# Designing a minibinder for a Paenibacillus MarR family regulator

The target is a MarR family winged helix-turn-helix transcriptional regulator from Paenibacillus.

Target sequence: MSTDHKPDMPQINRALIEQIRENSARAVLFHQAIADEYGLNATDHKCLMFLSQGEGEGVTAGQLAELTGLTTGAVTSIIDRLEKAGFARREKDPNDRRKVIVRAIPEQVARIGERFRSIQDNTLKLLSRYSEQELQVILDFLQASNQMSMDEIERIHGKD

Starting binder sequence: MRLTREERREYIESLEEILRELDRLIDRLRRELREAEEAYRRSGSPAYARRIAALKAALKAAEDAFHFNAWIWQANLYELRR

Folding the sequences together gives this model.
Amino acid sequence: MSTDHKPDMPQINRALIEQIRENSARAVLFHQAIADEYGLNATDHKCLMFLSQGEGEGVTAGQLAELTGLTTGAVTSIIDRLEKAGFARREKDPNDRRKVIVRAIPEQVARIGERFRSIQDNTLKLLSRYSEQELQVILDFLQASNQMSMDEIERIHGKD
Amino acid sequence: MRLTREERREYIESLEEILRELDRLIDRLRRELREAEEAYRRSGSPAYARRIAALKAALKAAEDAFHFNAWIWQANLYELRR
């Protein structure tokens, strides 16, 4: 039976707000589940990213320090952790035996990448359920929402 | 799923932008955490203890988001080179 009360907010708007909040909460849980598996901190992973760039030439610890803005000592500790975890390996430079080159281990990175390929494929499958026009509307909303969040963060930090 | 090589490069670039934003957030949170920890050592104030707990939670969430996006970046870089 219909109610005598007119809602203050359209039902679709309330549903969207509820799903935005639920999506945010679920993203935190999802990201945490993935991050906990591999035992790297964010700085370690940033170094691994630099090692993964290029065509397999590798970099010296000094080059990695320049790329990251970290000290050579901090970089050496990170390389130790990456080696212990199986993501990187030290090798001698064939052109200068005093140089040690650090390379990412591509088979380890590829093994993990296959899991993330599946996640990406499932996302693309979900997107395929919508028309291009519908996707454009969703994109516009997400972009505006991201900008709104950044603006609020700046206001909060401006009070500090 | 089959992105063209050009589409994949563009996606990698967008992921790099997201990662730079997360890296800046993490650096800010670490600085604020150090400042709160120093202030707590001086005062013992419960307000600083609560702020430390909140900053640690925010930092963990930001680091977890960084790891997720960094692995997506890695997967796409590997696919580009296959």

Every structure here, and every gain, loss or tie in binding, is a computational estimate rather than a measurement.

## Design 1

How would D64->Y and I72->V, both in the binder's second helix, change the interaction with the target?

Prediction: They would strengthen it. D64 lies against target H31, Q32 and A35, and Y64 keeps H31 and A35. V72 retains the isoleucine's contact with target F116 and adds Q120. An uncharged ring may cover the patch around A35 better than a carboxylate, though neither mutation can be credited alone. Both are carried forward.

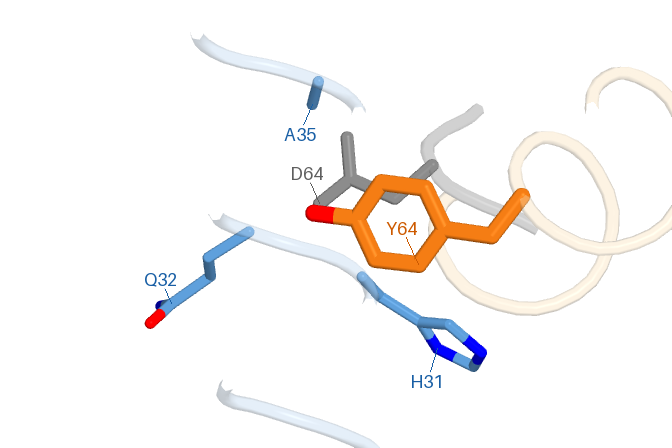
D64->Y beside target H31, Q32 and A35, with the old side chain in gray, the new one in orange and target residues in blue. Throughout, dashed lines are the polar contacts of just the one model drawn; only those that persist from model to model count as bonds in the text.

## Design 2

State how F66->Y, in the binder's second helix, alters the interaction relative to the best design so far.

Prediction: The interaction is diminished. F66 touches target A42, H45, K46 and M49, whereas Y66 holds only K46 and M49. The added hydroxyl may keep the ring from settling against A42 and H45. F66 stays.

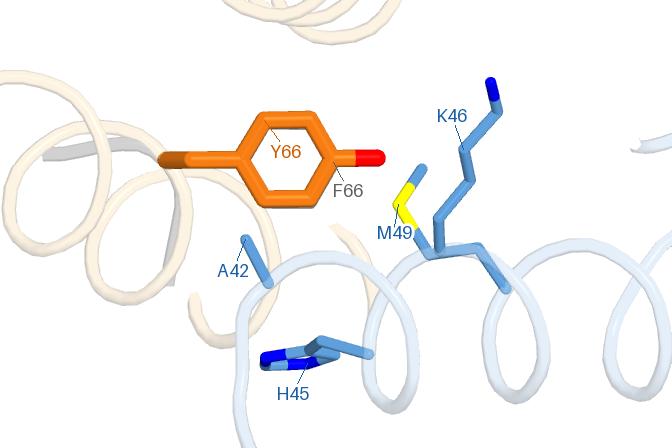
F66->Y with target A42, H45, K46 and M49.

## Design 3

Is the binder worse than the best design so far after R30->Q in its first helix?

Prediction: No, it binds about the same. R30 forms a hydrogen bond with target T43, while the shorter glutamine makes no lasting contact. That bond seems to contribute little, perhaps because water can replace it. The mutation is not kept.

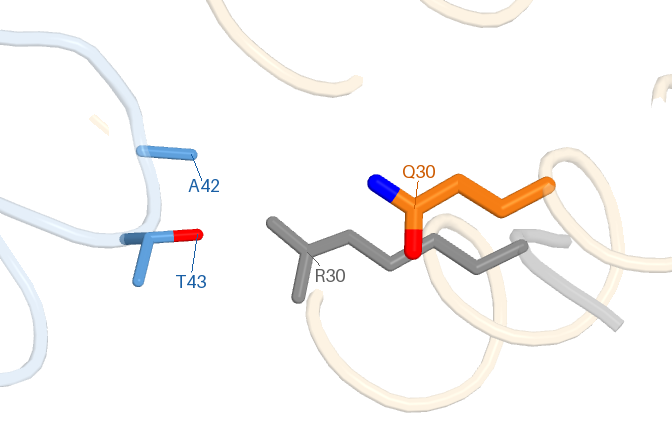
R30->Q near target A42 and T43.

## Design 4

True or false: A70->S, in the binder's second helix, would outperform the best design so far.

Prediction: True, it would bind better. A70 touches target H45 and M49, and S70 only H45. Binder F66 also loses M49, and binder H67 loses target L40, including a backbone hydrogen bond. These losses do not explain the gain, although a small hydroxyl is a plausible partner for a histidine. S70 is carried forward.

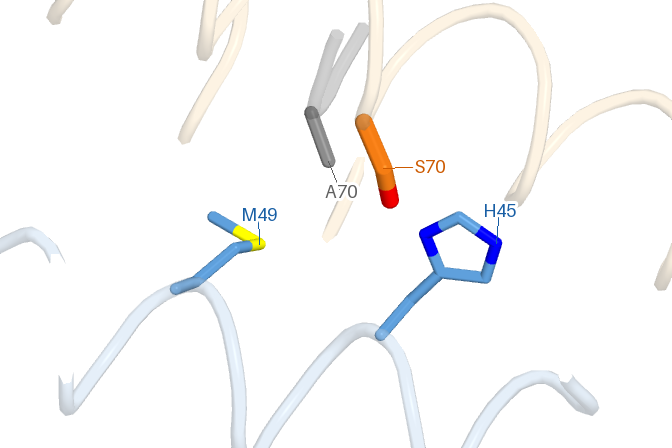
A70->S beside target H45 and M49.

## Design 5

How would M1->S at the binder's N-terminus, together with A75->V in its second helix, change the interaction?

Prediction: They would weaken it relative to the best design so far. M1 rests against target L124, which serine only grazes. V75 keeps the alanine's contact with target G113 and trades R117 for F116. Elsewhere, binder H67 and F68 gain contacts, but W71 loses target V109 and G113, and Y11 loses its hydrogen bond to target Q120. Either mutation could be responsible, and the pair is dropped.

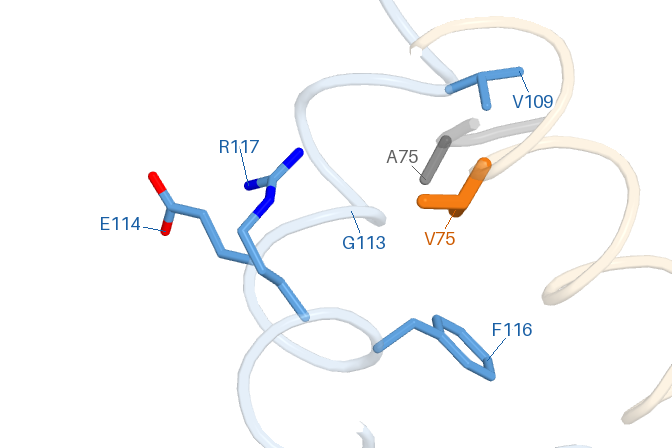
A75->V among target V109, G113, E114, F116 and R117.

## Design 6

State how Y11->E, in the binder's first helix, alters the interaction.

Prediction: The interaction is weaker than in the best design so far. Y11 forms a hydrogen bond with target Q120, while glutamate finds no stable partner. Binder F68 also trades target I119 for H31, and W71 trades V109 and G113 for L40. The cost may come from removing the ring and shifting these neighbors as much as from the lost bond. Y11 stays.

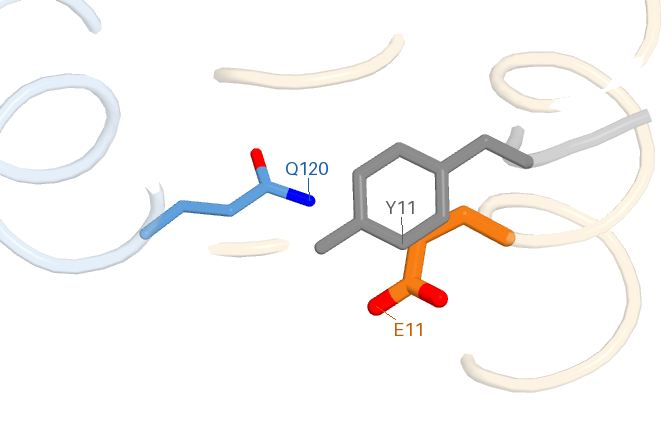
Y11->E near target Q120.

## Design 7

Is the binder worse than the best design so far after Y64->S in its second helix?

Prediction: Yes, it binds worse. In the current model Y64 spans target H31, Q32 and A35, and serine misses A35. Binder H67 picks up that contact, but the Y11 hydrogen bond to target Q120 disappears and W71 loses target V109 and G113. This patch appears to reward the broad cover of a ring, so Y64 stays.

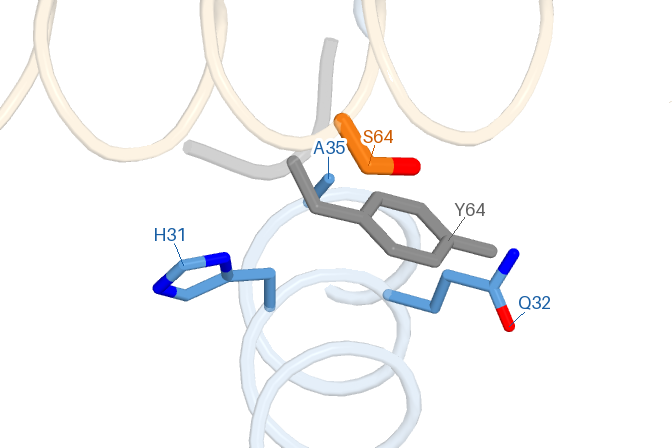
Y64->S beside target H31, Q32 and A35.

## Design 8

True or false: R30->L in the binder's first helix plus F66->L in its second would outperform the best design so far.

Prediction: False, it would underperform. R30 by now only brushes target T43, and L30 has no persistent contact. F66 covers target A42, H45 and K46, but L66 reaches just A42, and binder D23 also loses contact with K46. Since R30->Q was neutral, losing the ring at 66 is the likelier cause, though this is not isolated. Neither mutation is kept.

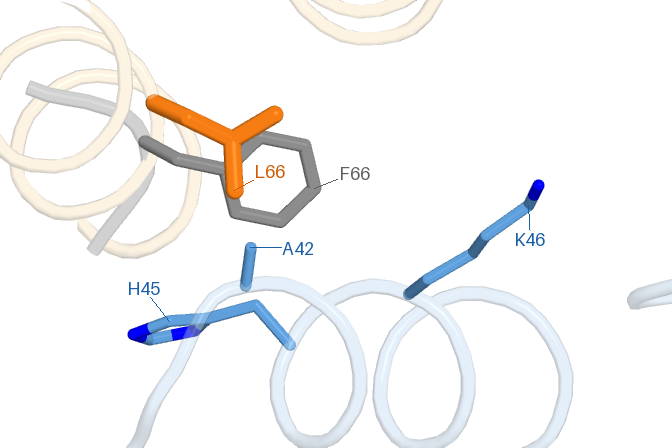
F66->L with target A42, H45 and K46.

## Design 9

How would F66->R, in the binder's second helix, change the interaction?

Prediction: It would weaken it greatly compared with the best design so far. The phenylalanine lies against target A42, H45 and K46. With arginine, the binder cannot be placed reliably, so no new contacts can be described. Putting a positive charge beside K46 while removing a nonpolar ring is a plausible cause. F66 stays.

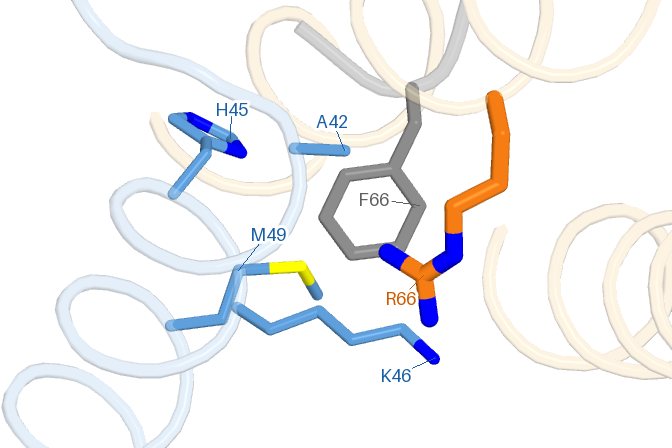
F66->R with target A42, H45, K46 and M49.

## Design 10

State how H67->I, in the binder's second helix, alters the interaction relative to the best design so far.

Prediction: The interaction is enhanced. H67 touches target N41 and H45 and forms a hydrogen bond with the backbone of A42. Isoleucine gives up that bond but nestles against A35, N41, A42 and H45. Binder E63 and F68 also gain contact with target A42 and H31, respectively, while W71 loses G113. A close nonpolar fit between the target's alanines seems worth more than the polar bond. I67 is carried forward.

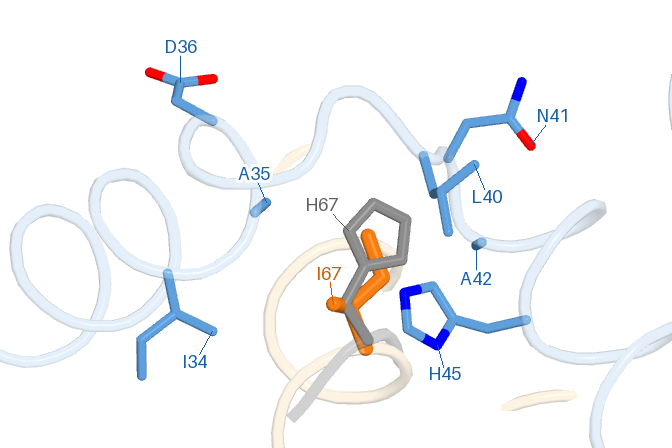
H67->I among target I34, A35, D36, L40, N41, A42 and H45.

## Design 11

Is the binder worse than the best design so far after A61->L in its second helix?

Prediction: No, it binds about the same. A61 hardly reaches target V28, and the longer leucine makes full contact. The pairing is chemically suitable, but it may be too peripheral to matter. A61 stays.

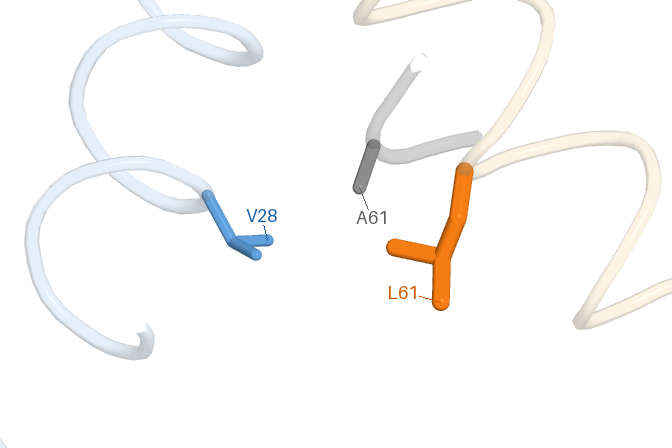
A61->L beside target V28.

## Design 12

True or false: L77->K, near the end of the binder's second helix, would outperform the best design so far.

Prediction: False, the two would tie. L77 leans on target S52, whereas lysine only skims Q53. This polar edge, where a target helix runs into a loop, is probably exposed enough to tolerate a charge. The mutation is not kept.

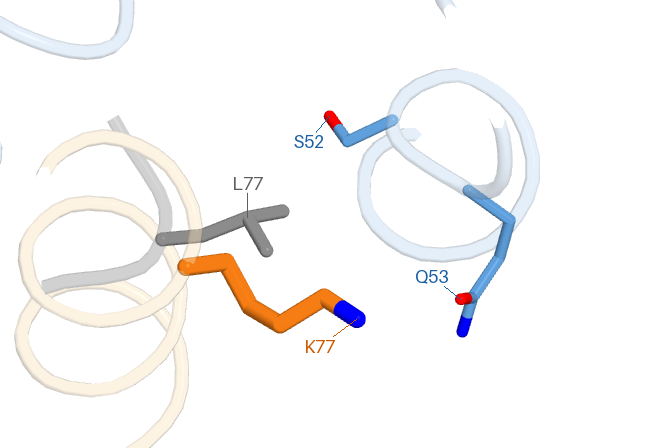
L77->K near target S52 and Q53.

## Design 13

How would L77->F, at the same binder position, change the interaction?

Prediction: It likely wouldn't change it relative to the best design so far. Phenylalanine extends the leucine's contact with target S52 to Q53 and E55. Binder Y78 gains contact with target V109 and a hydrogen bond to S52, but binder R81 loses its hydrogen bonds to the backbone of S52 and G54. Gains and losses may cancel, and L77 stays.

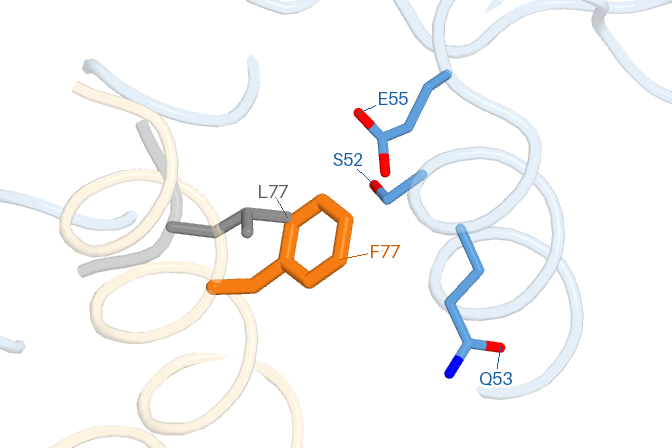
L77->F with target S52, Q53 and E55.

## Design 14

State how R28->K in the binder's first helix and A75->V in its second alter the interaction.

Prediction: The interaction is stronger than in the best design so far. R28 has no regular target partner, and K28 only grazes target H157. V75 adds target F116 to the alanine's contact with G113, while binder W71 gains target L40 and Q74 gains L48. Better nonpolar filling is a reasonable explanation, but V75 is never tested alone, and it fared worse alongside M1->S in an earlier background. Both mutations are carried forward.

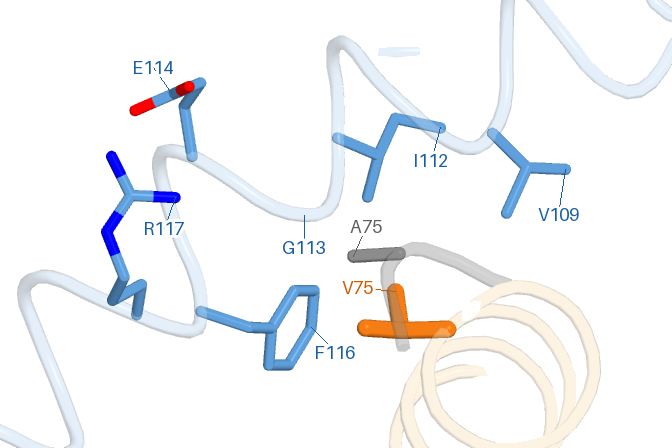
A75->V among target V109, I112, G113, E114, F116 and R117.

## Design 15

Is the binder worse than the best design so far after Y78->F in its second helix?

Prediction: No, it binds about the same. Both rings lie across target P106, V109 and A110. This nonpolar surface seems to use the ring and have little need of the hydroxyl. Y78 stays.

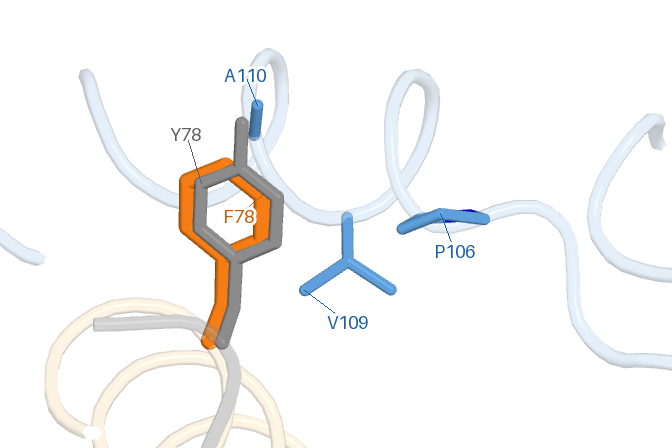
Y78->F against target P106, V109 and A110.

## Design 16

True or false: L77->M, in the binder's second helix, would outperform the best design so far.

Prediction: False, they would be about equal. Methionine gives up the leucine's contact with target S52 and settles on nothing else, and binder Q74 loses target V109. Along with the lysine and phenylalanine results, this suggests that position 77 contributes little. L77 stays.

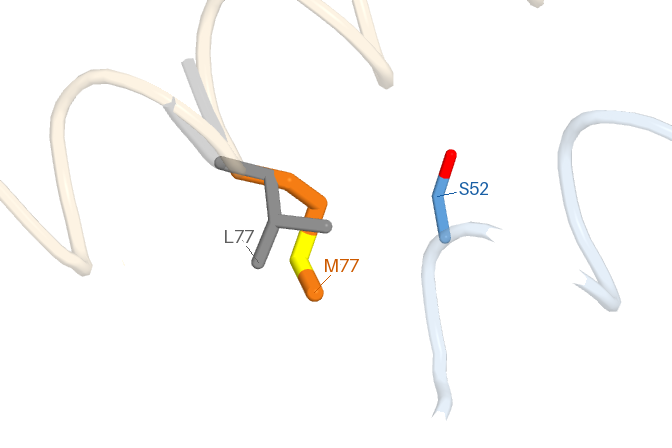
L77->M near target S52.

## Design 17

How would L19->F in the binder's first helix and F66->H in its second change the interaction?

Prediction: They would weaken it sharply relative to the best design so far. F19 adds target K46 to the leucine's contact with M49. H66 keeps target A42 and K46 but loses H45. Binder S70 gains target M49, and W71 loses L40. A smaller, polar ring at 66 would fit the earlier setbacks there, although F19 may also crowd the site. Neither mutation is kept.

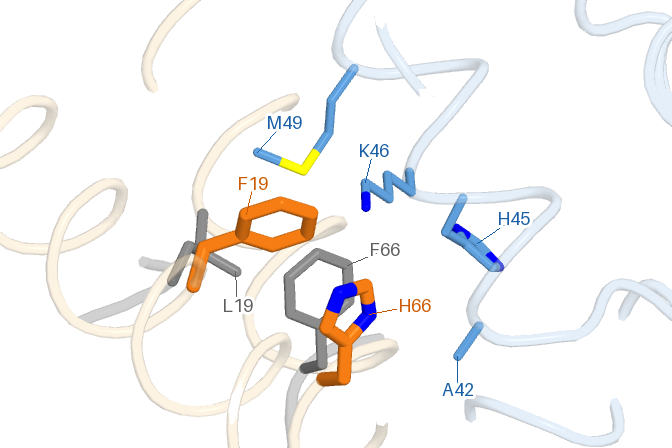
F66->H and L19->F with target A42, H45, K46 and M49.

## Design 18

State how S70->Y, in the binder's second helix, alters the interaction relative to the best design so far.

Prediction: The interaction is greatly diminished. In the current model, S70 sits against target H45 and forms a hydrogen bond with it. Tyrosine loses that bond while touching H45, L48 and M49. Binder R30 and W71 gain hydrogen bonds to target T43 and H45, respectively, but L19 loses target M49, F68 loses I34 and W71 loses Y38. The bulky ring probably pushes its neighbors out of their nonpolar contacts. S70 stays.

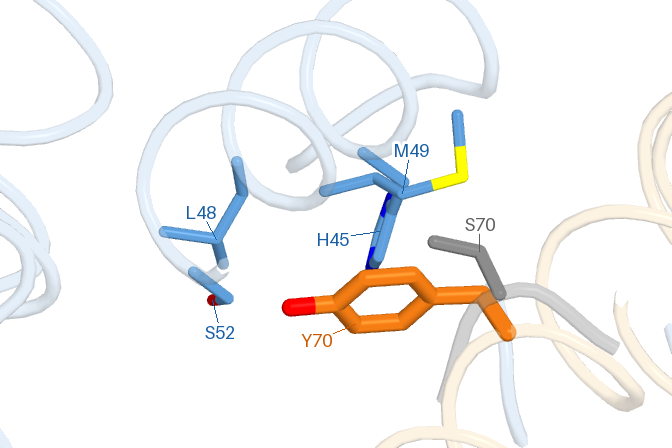
S70->Y among target H45, L48, M49 and S52.

## The best design overall

Design 14 is the best overall, carrying R28->K, D64->Y, H67->I, A70->S, I72->V and A75->V. It is predicted to bind far better than the starting binder, with a confidently modelled interface.

Final binder sequence: MRLTREERREYIESLEEILRELDRLIDKLRRELREAEEAYRRSGSPAYARRIAALKAALKAAEYAFIFNSWVWQVNLYELRR

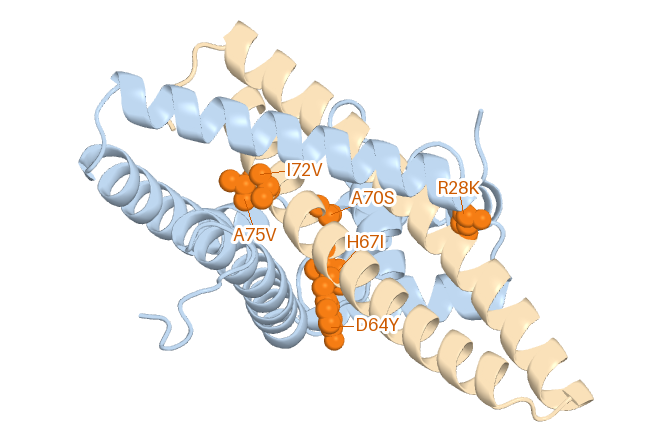
The final complex, with the target in pale blue, the binder in pale orange and side chains that differ from the start as orange spheres.

## What this target wants from a binder

The predictions favor a second helix with a closely fitted, mostly nonpolar face. They favor a broad ring at binder position 64 over target H31, Q32 and A35, phenylalanine at 66 against A42, H45 and K46, and isoleucine at 67 between A35 and A42. Position 70 does best with a small serine beside target H45. Valines at 72 and 75 meet target F116, though each entered with another mutation. Either tyrosine or phenylalanine serves at 78.

Other modelled contacts are never tested directly. Binder F68 and W71 fill the hydrophobic region around target F30, I34, Y38, I112 and F116, and W73 covers M49. Binder D23 forms a salt bridge with target K46, while Q74 and R81 form hydrogen bonds with S52.

The predictions disfavor replacing F66, especially with a positive charge, as well as a bulky ring at 70, serine at 64 and glutamate at 11. The single mutations tried at 30, 61 and 77 make little difference, so fit at the center of the interface appears to matter more than added contact at its edges.